# Tuning a nanobody against a Peribacillus HPr domain

The target is an HPr domain-containing protein from Peribacillus, possibly just one domain of it. The starting nanobody sits against its beta strands and reaches neighboring loops, helices and the C-terminal tail. All structures and binding outcomes here are computed predictions, not measurements.

Target sequence: MNQTISSKLTFDKKLSMQQIMDLFEISKNYEGSIYFVCKNRVVEPERLSKLVSFMLTLEDCSDLKIMIEGPEVQAIMQKINECCAGSYVSEDKMDFVVHSNHKIKL

Starting nanobody: QVQLQESGGGLVQPGGSLRLSCAASGDISNIRRMGWYRQAPGHQRELVAVKLRGGNTIYTESVKGRFTISRDNARKMVYLQMNSLKPEDTAVYYCNAYKRLSSSGGGDAEDYWGQGTQVTVSS

Folding the sequences together gives this model.
């Protein structure tokens, strides 16, 4: 089942390196796609060097939009939320969509 | 390998419109997103618009409402309709594709870039 979820986390602390590594592992092992979006920047957290650079320079953006496309998106979002626990102060769930009859590919 | 070819750039007056095209060829399987970045002299390359495999789009704030990304799967084309162009939109526009090299998790991934097409907005 192809699903989409997005959520916005508002951070008040930088993530530790261990948290960043855990995000990378979640992303690398997921068969779908995860995107982190802040202002004019997007990164796929499955790309470790780019993820580290993105998270270390997030100082100007307290809000991080997380977009997940694929199977079991709610479970993946929950893993991300648990990984970032203690570093964010609020979560605004934005969208949850199931794409059963919509075929979108390039 | 994925090959990307842009077209449609040019010189236009402020308030005008242009439509950029990007043709994708080669091994286009497992493309997870495709879109447009731009780079003005002395600036870093920045996101303009991307279309995700799942159908969602991401636009940089300065182009929302003015630019529209679309695709034609039959022709393997991605388009950027640029309306209400401003001098600050002047840049080289690059087509980009992000591809996972494996359909399962844990594989390598690559960005592919076109050669770029110049857009100049000047009176």
């Amino acid at each position: 089942m192809n699903q989409t979820i997005s959520s916005k986390l508002t951070f008040d602390k930088k993530l530790s390196m261990q948290q960043i590594m855990d995000l990378f592992e979640i992303s690398k092992n997921y068969e779908g796609s995860i995107y982190f979006v802040c202002k004019n920047r997007v990164v796929e957290p499955e790309r470790l060097s780019k993820l580290v650079s993105f998270m270390l320079t997030l100082e100007d953006c307290s809000d991080l939009k997380i977009m997940i496309e694929g199977p079991e998106v709610q479970a993946i979002m929950q893993k991300i939320n648990e990984c970032c626990a203690g570093s964010y102060v609020s979560e605004d769930k934005m969208d949850f969509v199931v794409h059963s009859n919509h075929k979108i590919k390039l | 390998q994925v090959q990307l070819q842009e077209s449609g750039g040019g010189l236009v007056q402020p308030g005008g419109s242009l439509r950029l095209s990007c043709a994708a060829s080669g091994d286009i399987s497992n493309i997870r997103r495709m879109g447009w970045y731009r780079q003005a002299p002395g600036h870093q390359r920045e996101l303009v618009a991307v279309k995700l495999r799942g159908g969602n789009t991401i636009y940089t704030e300065s182009v929302k409402g003015r630019f529209t990304i679309s695709r034609d799967n039959a022709r393997k084309m991605v388009y950027l309709q640029m309306n209400s162009l401003k001098p600050e939109d002047t840049a080289v526009y690059y087509c980009n594709a992000y591809k996972r090299l494996s359909s399962s998790g844990g594989g390598d991934a690559e960005d592919y870039w076109g050669q770029g097409t110049q857009v100049t907005v000047s009176s």

Numbering is sequential along each chain, with no antibody scheme. Each mutant is built on and compared with the reference, the best design so far.

## 1. G105Y

In the nanobody's CDR3, G105 only grazes target K28, Y30 and E31. Tyrosine leaves predicted binding about the same, so the starting design remains the reference. The ring rests against target E31, apparently to little benefit.

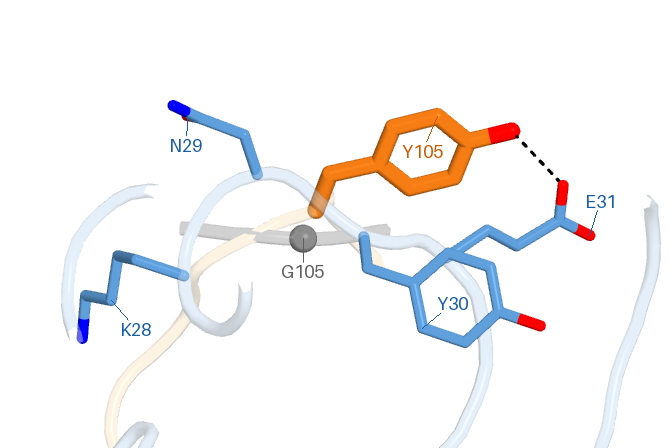
G105Y near target K28, Y30 and E31, with the old residue gray, the new one orange and the target's blue. Dashes in these pictures mark polar contacts in a single prediction; the text goes by what most predictions agree on, which may be fewer bonds.

## 2. G54Y

G54 in CDR2 hydrogen-bonds to target E69 through its backbone. The tyrosine mutant is predicted to bind more tightly and becomes the reference. Y54 lies against target N2, E69 and H99 and hydrogen-bonds to N2, while nanobody N56 gains a bond to E69. The ring probably covers surface that glycine leaves bare.

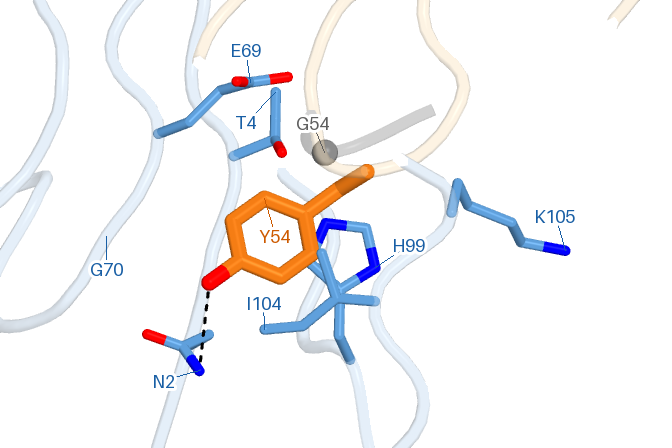
G54Y among target N2, E69 and H99.

## 3. R53Q/R100G/D111T

R53 in CDR2 pairs its backbone with target K105 and L106. In CDR3, R100 hydrogen-bonds to the target backbone at Y30, E31 and G32 and forms a salt bridge with E46, while D111 bridges to target R47 and K50.

This mutant is expected to be a far weaker binder and is dropped. Q53 makes backbone bonds to target E69 and I104, but G100 and T111 hold no lasting contacts. Losing the charged network is a likely cause, though the three effects cannot be separated.

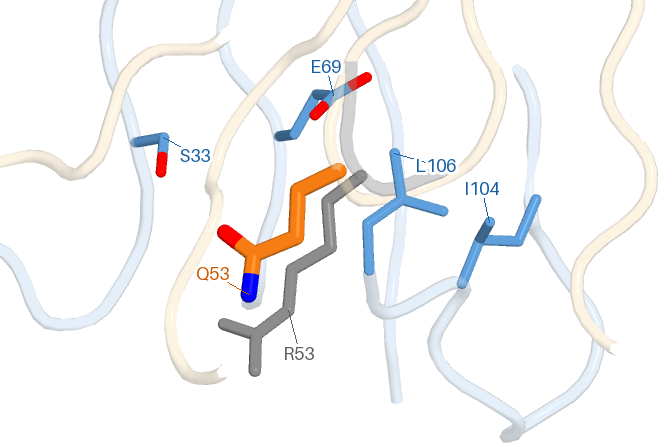
R53Q with target S33, E69, I104 and L106.

## 4. I28T

I28 in CDR1 has no consistent contact with the target. Predicted binding hardly moves with threonine, and the reference stands. T28 hydrogen-bonds to the backbone of target L106, perhaps merely replacing a bond to water.

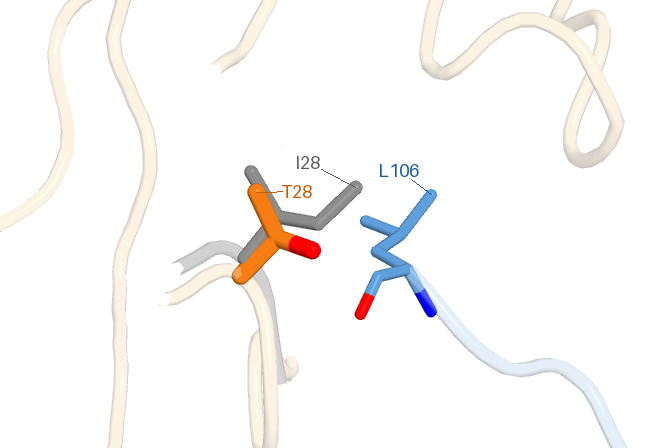
I28T beside target L106.

## 5. R53H

Nanobody R53, with its backbone bonds to target K105 and L106, now changes alone. Histidine is predicted to diminish binding, so arginine stays. H53 only brushes target Y35, E69 and K103, while nanobody R33 and T60 lose their packing against target Y35 and N40, respectively. Which change matters is unclear.

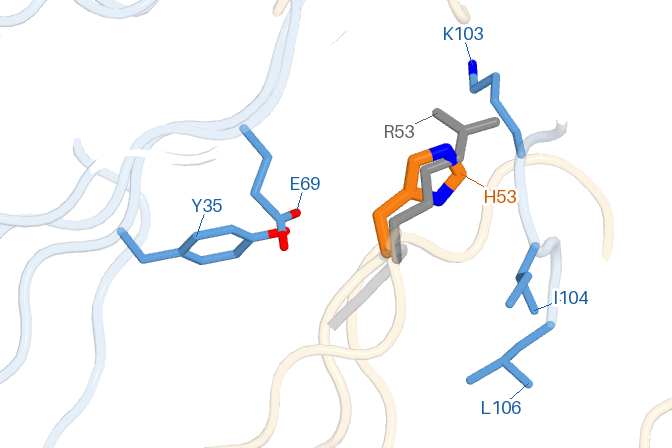
R53H near target Y35, E69, K103 and L106.

## 6. I28T/M34V/E110Y

In CDR1, I28 lacks a steady partner and M34 skims target L106. In CDR3, E110 just reaches target R47. Together, the mutations are predicted to boost binding, and all three enter the reference.

T28 and V34 both nestle against target L106, while Y110 makes no lasting contact. Nanobody T60 gains a hydrogen bond to target N40 and nanobody I58 meets target V42, though other contacts with target N40 and E69 disappear. A better fit around the tail may help, but no single mutation can be credited, and I28T alone was neutral.

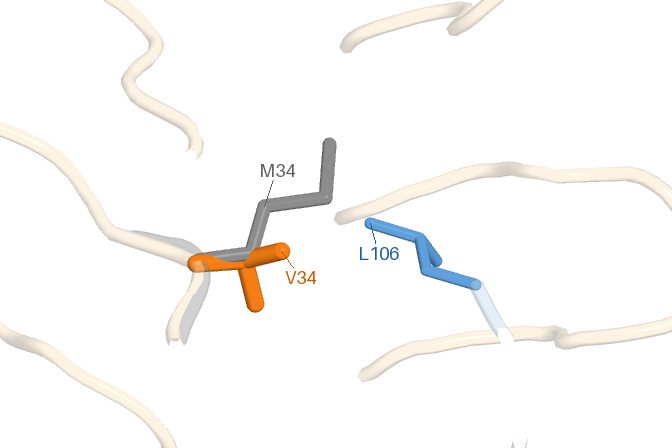
M34V beside target L106.

## 7. R53H

In the new reference, nanobody R53 only lightly touches target E69 and I104. The histidine mutant is again predicted to bind more weakly and is set aside. H53 gains a backbone bond to target E69 and leans on K103, while nanobody T60 loses packing with target N40. The extra local contacts do not explain the decline.

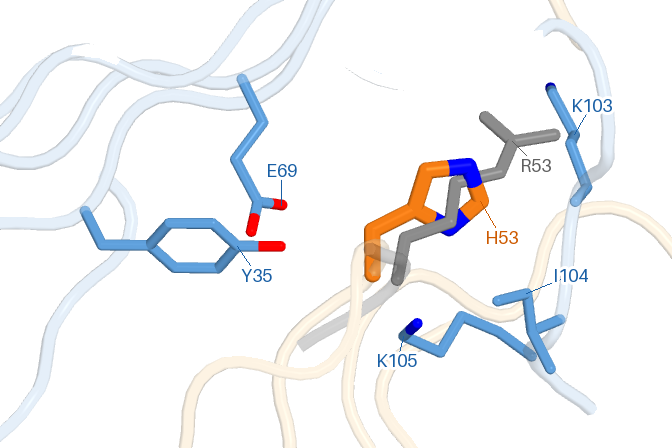
R53H with target E69, K103 and I104.

## 8. L52A/Y54F/N56T

In CDR2, L52 lies against target Y35, M67 and E69, Y54 covers target N2, E69 and H99, and N56 touches target M67. The combination is expected to be a weaker binder and is not kept.

A52 retains only target Y35. F54 loses the hydrogen bond to target N2, although it and T56 both form new ones to target E69. Reduced packing at position 52 may outweigh those gains, but this mutant cannot isolate the cause.

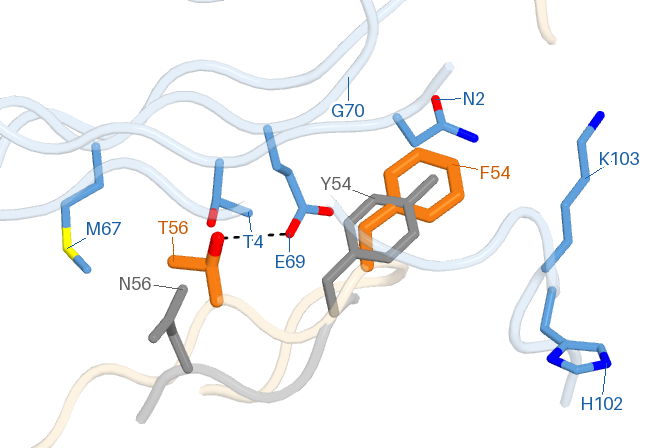
Y54F/N56T among target N2, M67, E69 and G70.

## 9. I31G

I31 in CDR1 presses against target L106. Glycine is predicted to diminish binding sharply, and isoleucine is retained. G31 has no stable target contact. The likely cost is lost hydrophobic packing, possibly compounded by a floppier loop.

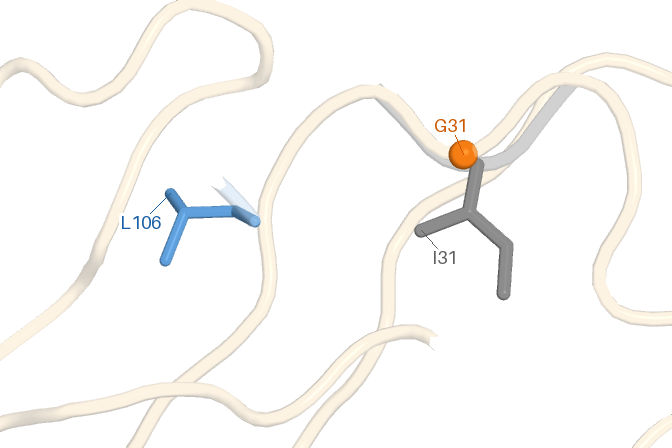
I31G next to target L106.

## 10. Y54A

Nanobody Y54 spans target N2, E69 and H99, with a hydrogen bond to N2. The alanine mutant is predicted to bind more weakly, leaving the reference unchanged. A54 touches only target E69, and a new contact between nanobody R53 and target K105 apparently cannot make up for the missing ring.

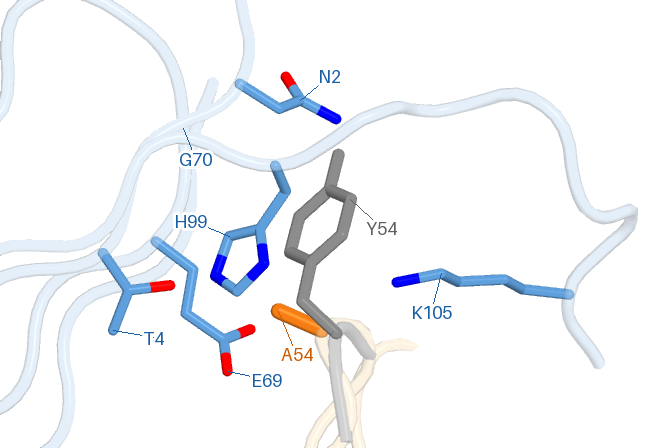
Y54A with target N2, E69, H99 and K105.

## 11. R53V

Valine replaces nanobody R53, which grazes target E69 and I104. The result is expected to be a weaker binder and is discarded. V53 makes similarly faint contacts, while the nanobody's contacts with target N40 and V42 reshuffle. Arginine may support the shape of CDR2, but its direct contacts offer no clear explanation.

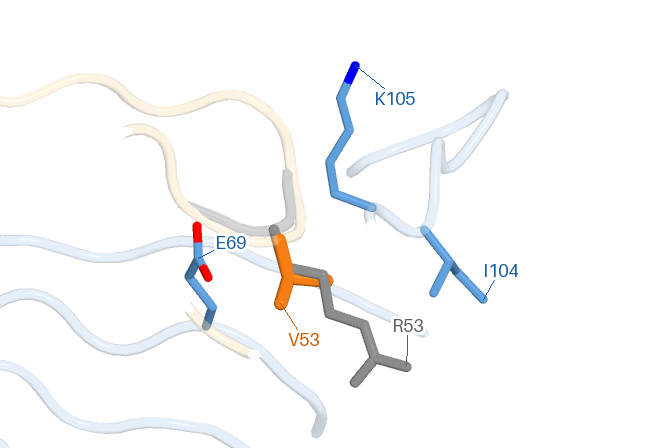
R53V near target E69, I104 and K105.

## 12. Y54G

This mutation restores the nanobody's original glycine, removing the ring that covers target N2, E69 and H99. It is predicted to diminish binding, so tyrosine stays. G54 makes only a backbone bond to target E69. Like alanine, it seems too small to span this patch.

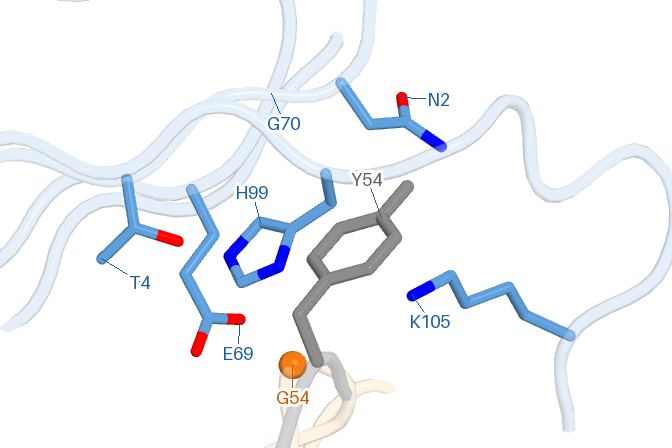
Y54G among target N2, E69 and H99.

## 13. L52I

Nanobody L52, seated against target Y35, M67 and E69, becomes its isomer. The mutant is predicted to bind far more weakly and is dropped. I52 touches the same residues, so the contacts do not explain the loss. Isoleucine branches closer to the backbone, which may strain the fit.

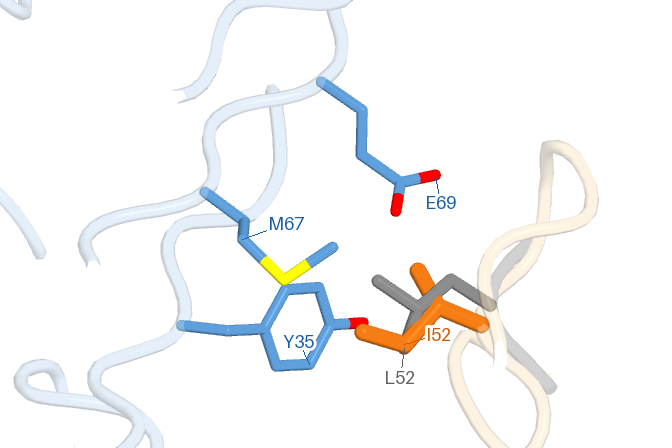
L52I against target Y35, M67 and E69.

## 14. L52F

The same leucine, touching target Y35, M67 and E69, now becomes phenylalanine. This mutant is expected to be a stronger binder and takes over as the reference.

F52 contacts target Y35, V42 and M67, trading a charged neighbor for a nonpolar one. A flat aromatic ring plausibly suits this hydrophobic patch. Elsewhere, nanobody D108 gains a salt bridge with target K28, which may contribute, while nanobody L47, I58 and T60 give up packing around target V42 and N40.

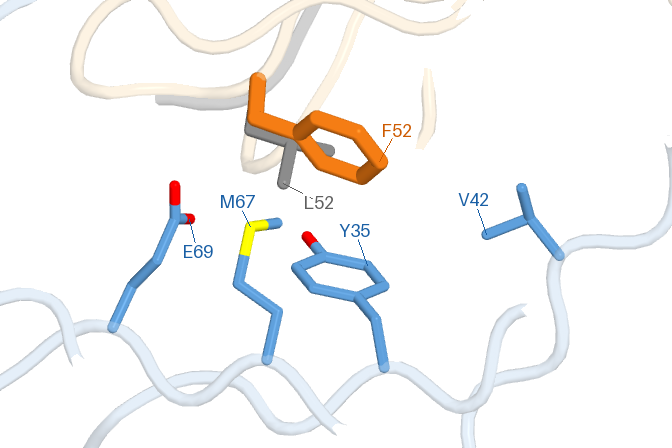
L52F with target Y35, V42, M67 and E69.

## 15. D111G

D111 in CDR3 forms salt bridges with target R47 and K50. Glycine is predicted to diminish binding, and aspartate is kept. G111 barely reaches target R47, suggesting that this positively charged pair favors an acidic partner.

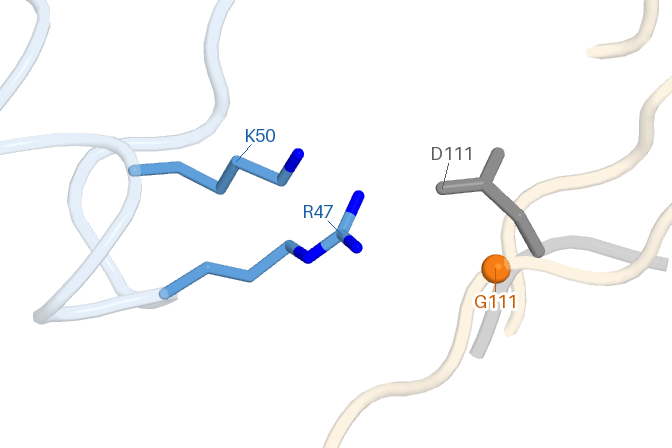
D111G beside target R47 and K50.

## 16. I58M

I58 in CDR2 rests on target V37. With methionine, predicted binding is essentially unchanged, and the reference holds. M58 reaches target V37, N40 and V42, but nanobody N56 loses touch with target M67. The gains and losses may cancel.

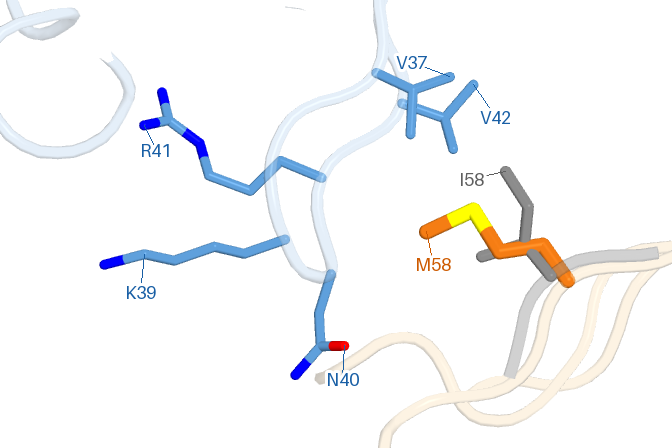
I58M near target V37, N40 and V42.

## 17. R33K

R33 in CDR1 lies against target Y35 and forms a salt bridge with target E44, close to the like charge of target R47. The lysine mutant is expected to bind about equally well, so arginine remains. K33 preserves both favorable contacts, suggesting that either positive side chain serves.

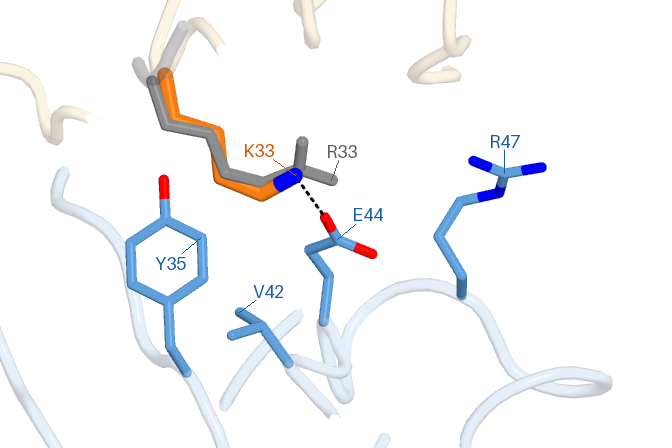
R33K among target Y35, E44 and R47.

## The final design and what the target favors

The best design is mutant 14, which carries I28T/M34V/L52F/G54Y/E110Y relative to the start. It is predicted to bind far more tightly than the starting nanobody, and its interface is modeled with confidence.

Final nanobody: QVQLQESGGGLVQPGGSLRLSCAASGDTSNIRRVGWYRQAPGHQRELVAVKFRYGNTIYTESVKGRFTISRDNARKMVYLQMNSLKPEDTAVYYCNAYKRLSSSGGGDAYDYWGQGTQVTVSS

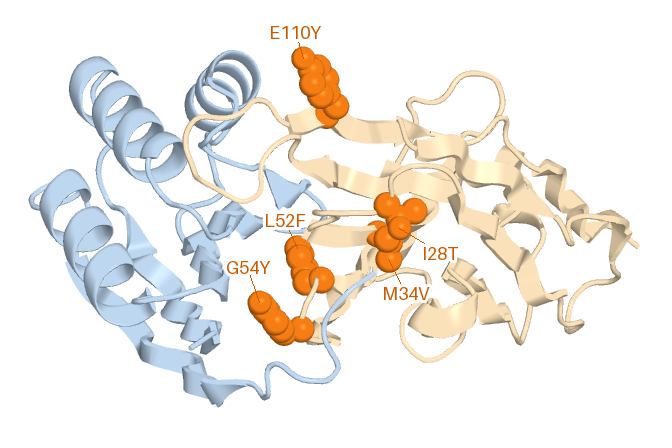
The final complex, with the target pale blue, the nanobody pale orange and the mutated side chains as orange spheres.

The predictions favor two aromatic residues in CDR2: phenylalanine at 52 for target Y35, V42 and M67, and tyrosine at 54 for target N2, E69 and H99. In CDR1, they favor hydrophobic I31 against target L106. Nanobody T28, V34 and Y110 are supported only as a group.

The modeled interface also pairs opposite charges. Nanobody D111 meets target R47 and K50, and either arginine or lysine at 33 meets target E44. Nanobody R100 bridges to target E46 and joins nanobody R32 in bonding to the target backbone at E31 and G32, although neither arginine is tested alone.

On the nanobody, the predictions argue against glycine at 31 or 111, small residues at 54, isoleucine at 52, and histidine or valine in place of R53. Extra contacts at 58 or 105 bring no clear predicted gain, so matching shape and charge appears to matter more than simply touching more of the target.